# Nanobody design against a glycoside hydrolase family 97 protein

The target is a glycoside hydrolase family 97 C-terminal domain-containing protein from Bacteroidota.

Target sequence, possibly one domain of the protein: MDISKINPNNHSHVNSTLANQLALYVTMYSPLQMAADLPENYDRFPDAFQFIKDVAIDWERSIYVEAEPGQYITIARKAKESQDWYVGNVNGNDGRNSTLSLKFLDEGKSYLATVYMDGPDADYKLNPQSYKIVSGRVDSKTVLKLHSAVAGGYAISIKALNDVQQAKKVKKLKLK

Starting nanobody, numbered sequentially along the chain: EVQLVESGGGLVQAGGSLRLSCVASGINVRNYFLAWYRQPPGNERDWVATIYADILWYADSVKGRFTVSRDNAKNTLYLQMNSLEPEDTATYYCWDLFNQIWGQGTLVTVSS

Folding the sequences together gives this model.
């Protein structure tokens, strides 16, 4: 591929949605490669950028939640020396509606999940920066339903709520 | 900039073997979700095989005949194709899920 044909006029063309790009911080084995990309986006999307500030770089455990070899992958990873989990989903050539079970979470514990997902009109060509962020309490029985665009995805930070009284104040995450 | 370049295609008789290469730049093949696809003449692209981390997946139509591997030092993905059949005739593409990038393709023709 000729690099001049890729970048003749600008670098605003993207091959994936913003949520997909956030998910790469979980799905790639080397997060240092991701840190080299696009610092200018940090100023435009400070709420979405929060995921990058939160995500761990050292993992104690990794679970392949789903993998369809030619289409998509979803990985859940537990941060080292932490109770926190992170989930990344990257989709390829088809949009999809997917179901994510959080059964990998410790039983009897509550967590705050923050979900960064494709917006309803996300499109990697026409509207790649359409995203939605929702937060709420989850546990090991929670099942989330998520919509992803073509070349879309989602990223989730799942932080332990160790104070039982504070956990009760957090509304349950509603994603169907 | 991420680039994938396939090579190794050509004309081969049925029953023969061929090895395709996909040389990557701008990524480390060890860390990425990489796949082979093929497009038979006049048809849609079909998934062939995938490598991610230490996991390998194959389409049923090529299982037992094709092997995907990588050489991290050469940053290269390979597709070893054995027991080739005329139905394997296609342009073969390397694909990177994480960057959503295709290579240019390499043509494989299997003659009877």
């Amino acid at each position: 591929m000729d690099i001049s044909k890729i970048n003749p006029n600008n670098h605003s063309h993207v091959n994936s949605t913003l949520a997909n790009q956030l998910a790469l911080y979980v799905t790639m084995y080397s997060p240092l490669q991701m840190a080299a990309d696009l610092p200018e986006n940090y100023d435009r999307f400070p709420d979405a950028f929060q995921f990058i500030k939160d995500v761990a770089i050292d993992w104690e455990r990794s679970i392949y939640v789903e993998a369809e070899p030619g289409q998509y992958i979803t990985i859940a990873r537990k941060a080292k020396e932490s109770q926190d989990w992170y989930v990344g989903n990257v989709n390829g050539n088809d949009g999809r509606n997917s179901t994510l079970s959080l059964k990998f979470l410790d039983e009897g514990k509550s967590y705050l999940a923050t979900v960064y997902m494709d917006g309803p009109d996300a499109d990697y060509k026409l509207n790649p920066q359409s995203y939605k962020i929702v937060s709420g309490r989850v546990d090991s029985k929670t099942v989330l339903k998520l919509h992803s665009a073509v070349a879309g995805g989602y990223a989730i930070s799942i932080k332990a709520l160790n104070d039982v009284q504070q956990a009760k104040k957090v509304k349950k995450l509603k994603l169907k | 900039e991420v680039q994938l370049v396939e090579s190794g295609g050509g004309l081969v008789q049925a029953g023969g073997s061929l090895r395709l290469s996909c040389v990557a730049s701008g990524i480390n093949v060890r860390n990425y979700f990489l796949a082979w696809y093929r497009q038979p003449p006049g048809n849609e692209r079909d998934w062939v095989a995938t490598i991610y981390a230490d996991i390998l997946w194959y389409a049923d139509s090529v299982k037992g005949r094709f092997t995907v591997s990588r050489d991290n030092a050469k940053n290269t993905l390979y597709l070893q194709m054995n027991s080739l059949e005329p139905e394997d005739t296609a342009t073969y593409y390397c694909w990177d899920l994480f960057n959503q990038i295709w290579g240019q393709g390499t043509l494989v023709t299997v003659s009877s």

All structures and outcomes here are computed predictions, not measurements.

## CDR3 and CDR1

Trial 1. What do the binder mutations N28→D in CDR1 and N99→A in CDR3 do?

Result: The pair is predicted to stabilize the complex, and becomes the running best. Position 28 only grazes target Q33 either way. Position 99 keeps its hydrogen bond to target N15, made through the binder's backbone, and binder W95 gains contact with target G70. These small shifts don't reveal which mutation helps.

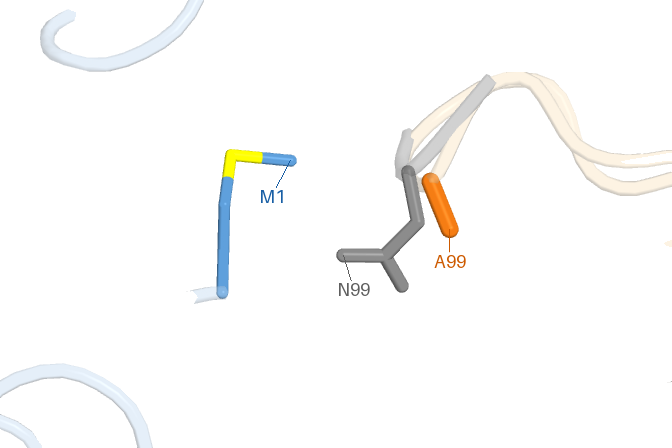
N99→A near target M1, with the old side chain gray, the new one orange and target residues blue. In every panel, a dashed line is a polar contact in that particular model; the discussion ignores those that don't recur across predictions.

Trial 2. How does Q100→V in CDR3 fare?

Result: It comes out behind the running best in the prediction. Valine still touches target N15 and A151, but loses glutamine's hydrogen bond to the target N91 backbone. New bonds from the binder's backbone to target N15 and from binder W95 to target G70 apparently don't replace that long polar side chain.

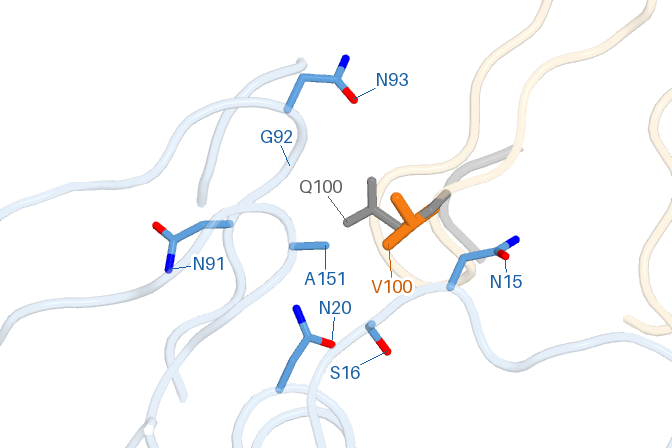
Q100→V with target N15, N91 and A151.

Trial 3. What follows from N31→S in CDR1 with L97→N in CDR3?

Result: The variant is far less likely to bind, by the model, which cannot place it reliably. Binder N31 had hydrogen-bonded to target S30 and Q33, while L97 lay against target Y72, V90 and N91. Making that hydrophobic contact polar may be costly, though the serine could also contribute.

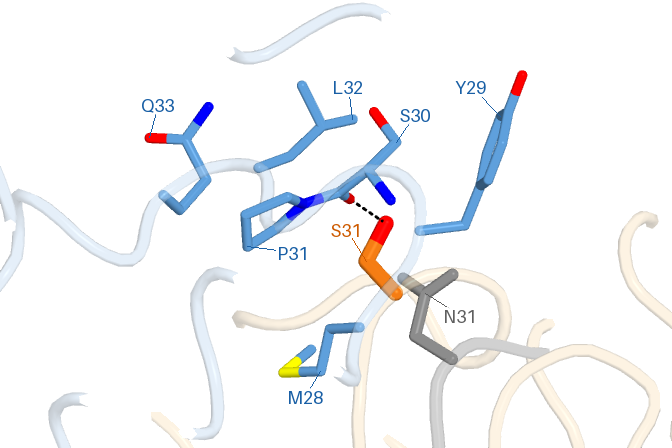
N31→S with target Y29, S30 and Q33.

Trial 4. What happens with F98→V in CDR3?

Result: This mutation is computed to be highly unfavorable, and leaves the binding mode uncertain. The phenylalanine ring had touched target L24, T27, M28, I73 and V90. Valine is hydrophobic too, but probably too short to span this largely nonpolar patch.

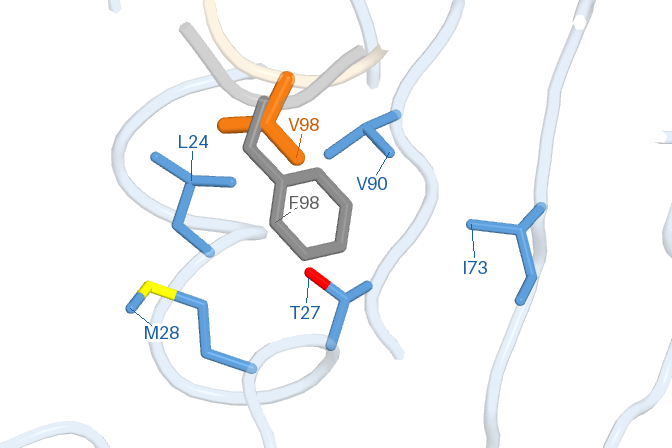
F98→V with target L24, T27, M28, I73 and V90.

## CDR2 and the neighbouring loops

Trial 5. How does the binder respond to T50→W in CDR2 with A99→H in CDR3?

Result: It is predicted to bind much worse, with no dependable placement. Binder T50 had rested against target P69, and A99 had bonded through its backbone to target N15. Both replacements add bulk, so crowding is plausible at either site.

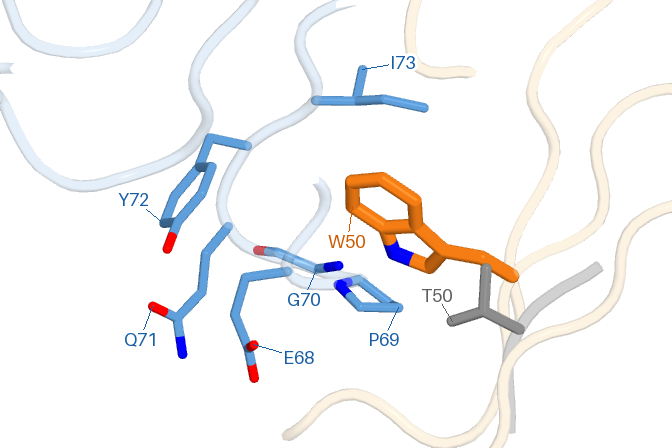
T50→W with target E68, P69 and G70.

Trial 6. What is the effect of F33→L in CDR1 with Y52→I in CDR2?

Result: The pair is predicted to destabilize the complex severely, and its structure is unresolved. Binder F33 had covered target P69 and I73. Binder Y52 had lain against target Y64, I73 and I75, hydrogen-bonding to R77 and the T27 backbone. Smaller aliphatic side chains presumably cover less of this surface, and isoleucine has no hydroxyl for those bonds.

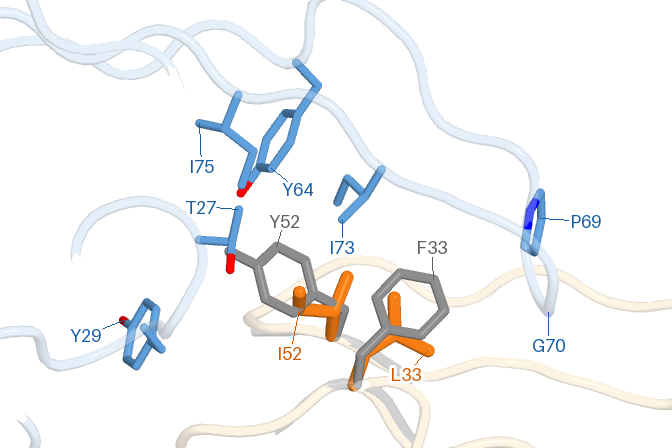
Y52→I and F33→L laid onto the earlier design's pose, with target T27, Y64, P69 and I73.

Trial 7. Where do N31→Q and Y32→H, both in CDR1, leave the design?

Result: It comes out ahead in the prediction and is the new running best. Position 31 trades hydrogen bonds with target S30 and Q33 for contact with target Y29, while histidine retains tyrosine's contact with target M28. In later structures, Q31 also bonds to the backbone of target Y29 and S30. Its extra reach may suit this loop, but neither mutation is tested alone.

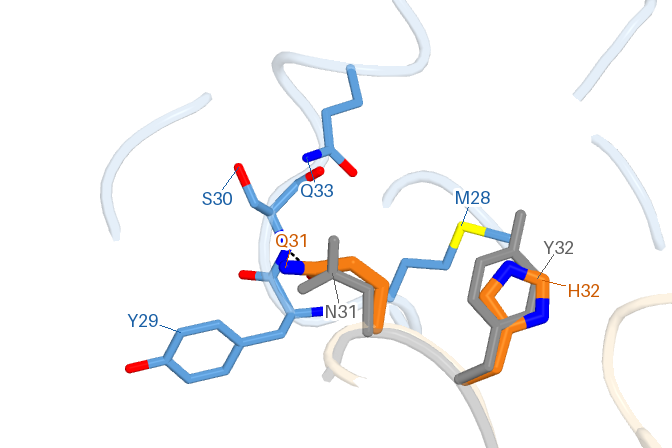
N31→Q and Y32→H with target M28, Y29, S30 and Q33.

Trial 8. What does I55→T in CDR2 do?

Result: The variant is predicted to bind better and takes over as the running best. Threonine preserves isoleucine's contact with target Y64 and adds a hydrogen bond to it, the likely source of the gain. Binder W57 now touches target Y64 too, and A53 meets target Y29, although F98 loses target I73.

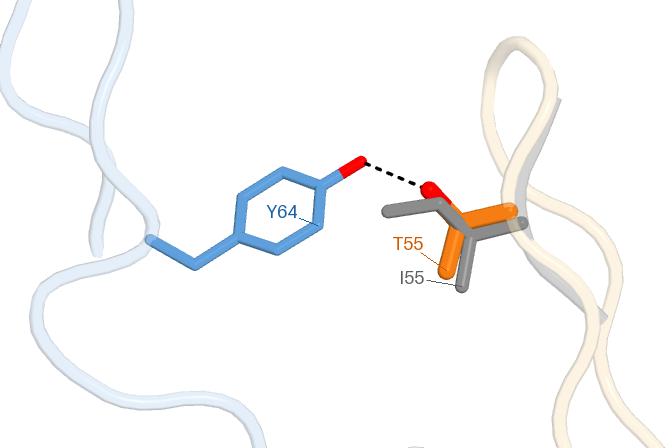
I55→T with target Y64.

Trial 9. What if F33→Y and Y52→F are made together?

Result: The exchange is computed to be strongly unfavorable. Binder F52 still lies against target Y64, I73 and I75, but loses the hydrogen bonds to target T27 and R77. Binder Y33 gains bonds to the backbone of target E68 and G70, yet both it and T50 lose target P69. The missing hydroxyl, the added one, or both may be responsible.

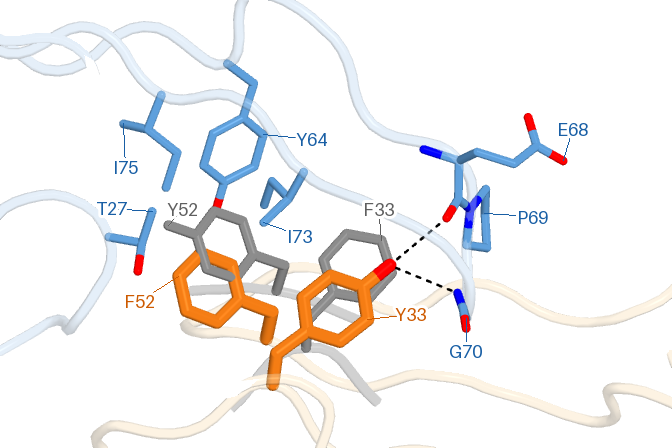
Y52→F and F33→Y with target T27, Y64, E68, P69 and G70.

Trial 10. How do T50→W and A53→M in CDR2 compare with the running best?

Result: They fall far behind in the prediction. Methionine keeps alanine's contact with target Y29. Tryptophan touches target P69 and G70 but gives up threonine's hydrogen bond to the P69 backbone. Binder F33 loses target P69, and framework residues Y37 and W47 lose their packing against target G70. Together with trial 5, this suggests that a large ring at position 50 displaces its neighbours.

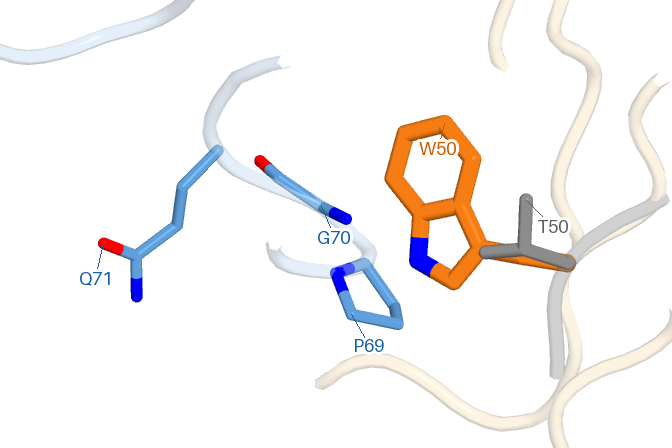
T50→W with target P69, G70 and Q71.

## The patches around target V90 and Y29

Trial 11. What comes of R30→S in CDR1 with L97→T in CDR3?

Result: The model makes this variant much less likely to bind. Binder R30 had only brushed target Y29, and serine makes no lasting contact. Threonine gives up leucine's packing against target Y72, V90 and N91, merely skimming the nearby surface, and binder T50 loses its bond to target P69. Position 97 loses more, making it the likelier cause.

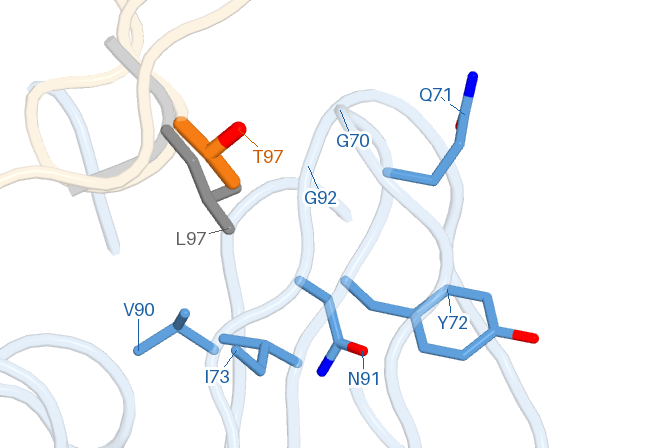
L97→T with target Y72, V90, N91 and G92.

Trial 12. How does A53→N in CDR2 fare alongside L97→E?

Result: The combination is predicted to destabilize the complex greatly, and no trustworthy arrangement emerges. Binder A53 had touched target Y29, and L97 had touched target Y72, V90 and N91. Burying a charge in leucine's place would probably be expensive, though the asparagine's share is unknown.

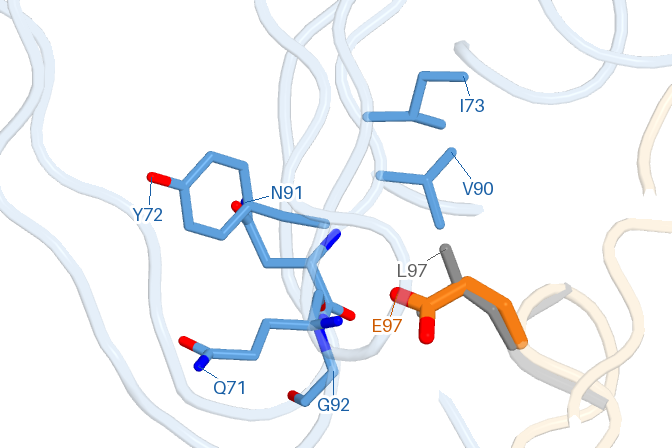
L97→E laid onto the earlier design's pose, with target Y72, V90 and N91.

Trial 13. What does D54→S in CDR2 do?

Result: It comes out about level in the prediction, so the running best stands. Aspartate had only a glancing contact with target Y29, and serine has no persistent partner. Binder A53 loses target Y29 while F98 regains target I73. The charge at this peripheral position seems to matter little.

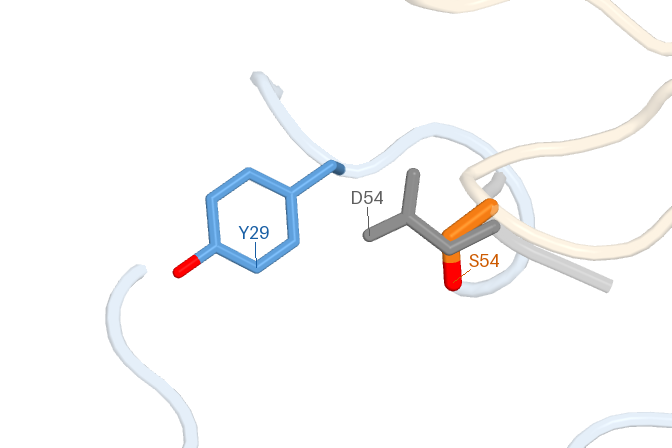
D54→S with target Y29.

Trial 14. What is the outcome of F98→I?

Result: The variant is predicted to bind far worse, and the model cannot settle on a complex. Isoleucine is larger than the valine of trial 4, but apparently still cannot replace the flat ring against target L24, T27, M28 and V90. Hydrophobicity alone seems insufficient here.

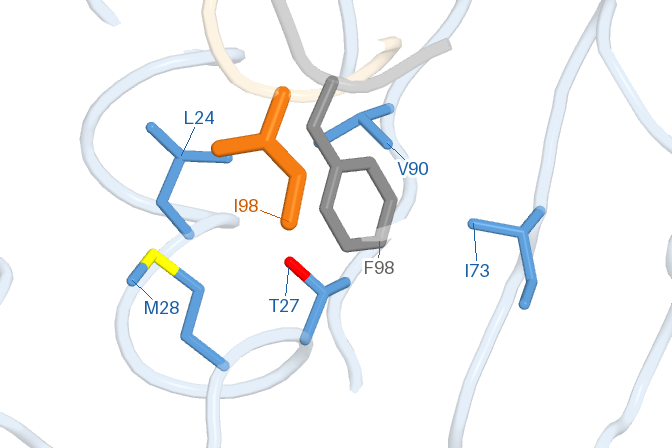
F98→I with target L24, T27, M28, I73 and V90.

Trial 15. What happens when D28→I accompanies Y52→W?

Result: The pair is computed to be very unfavorable. Position 28 remains at the fringe of target Q33. Tryptophan keeps tyrosine's packing, reaches target M28 and hydrogen-bonds to target Y64, but loses the bonds to target T27 and R77. Binder T50 also loses its bond to target P69. Every replacement tried at 52 lacks tyrosine's hydroxyl, which suggests that it matters, though each comes with a second mutation.

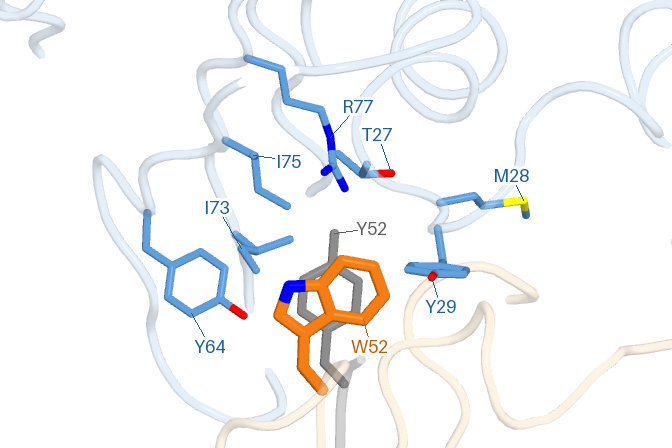
Y52→W with target T27, M28, Y64 and R77.

Trial 16. How does the design respond to D54→Y with L97→F?

Result: It lands well behind the running best in the prediction, a large loss. Tyrosine settles against target Y29, and phenylalanine adds target G70, Q71 and G92 to leucine's contacts. However, binder Q31 loses its side-chain bonds to the backbone of target Y29 and S30, gaining a backbone bond to Y29 instead, and W47 loses target G70. Either ring may be pushing its neighbours out of place.

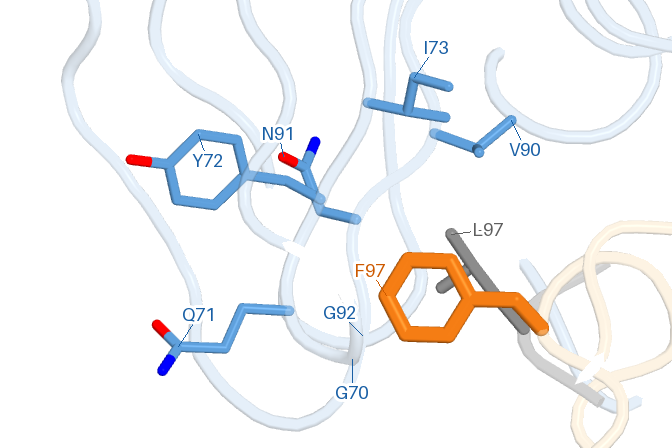
L97→F with target G70, Q71, Y72, V90 and G92.

## What this target wants from a binder

The overall best is the design from trial 8, carrying N28→D, N31→Q, Y32→H, I55→T and N99→A. It is predicted to bind far better than the start, with a confidently modelled interface.

Final sequence: EVQLVESGGGLVQAGGSLRLSCVASGIDVRQHFLAWYRQPPGNERDWVATIYADTLWYADSVKGRFTVSRDNAKNTLYLQMNSLEPEDTATYYCWDLFAQIWGQGTLVTVSS

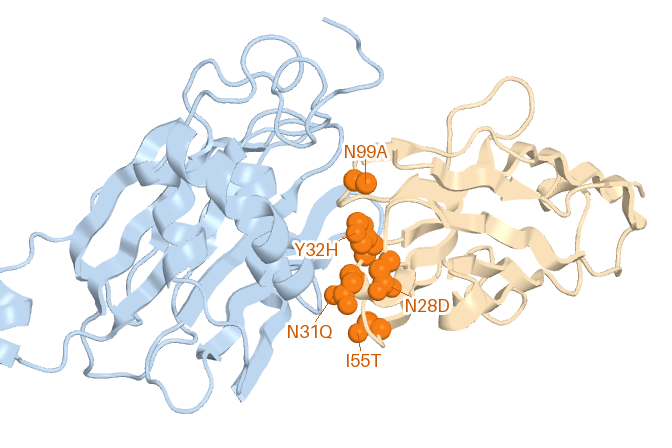
The final complex, with the target pale blue, the binder pale orange and side chains that differ from the start as orange spheres.

In CDR3, the predictions favor phenylalanine at 98 against target L24, T27, M28 and V90, and glutamine at 100 to reach the target N91 backbone. Leucine appears to suit position 97, beside target Y72 and V90, although its replacements all come with another mutation.

In CDR2, they favor tyrosine at 52, bonding to target T27 and R77, and threonine at 55, bonding to target Y64. A compact T50 shares the target's P69–G70 loop with binder F33, Y37, W47 and W57. In CDR1, Q31 and H32 are favored as a pair along target M28 to S30.

The predictions argue against smaller aliphatic residues at 98 and valine at 100. Less directly, they argue against polar, charged or bulkier residues at 97, tryptophan at 50, and replacing F33 or Y52. Extra contacts seem to be worth little when they disturb the existing packing and hydrogen bonds.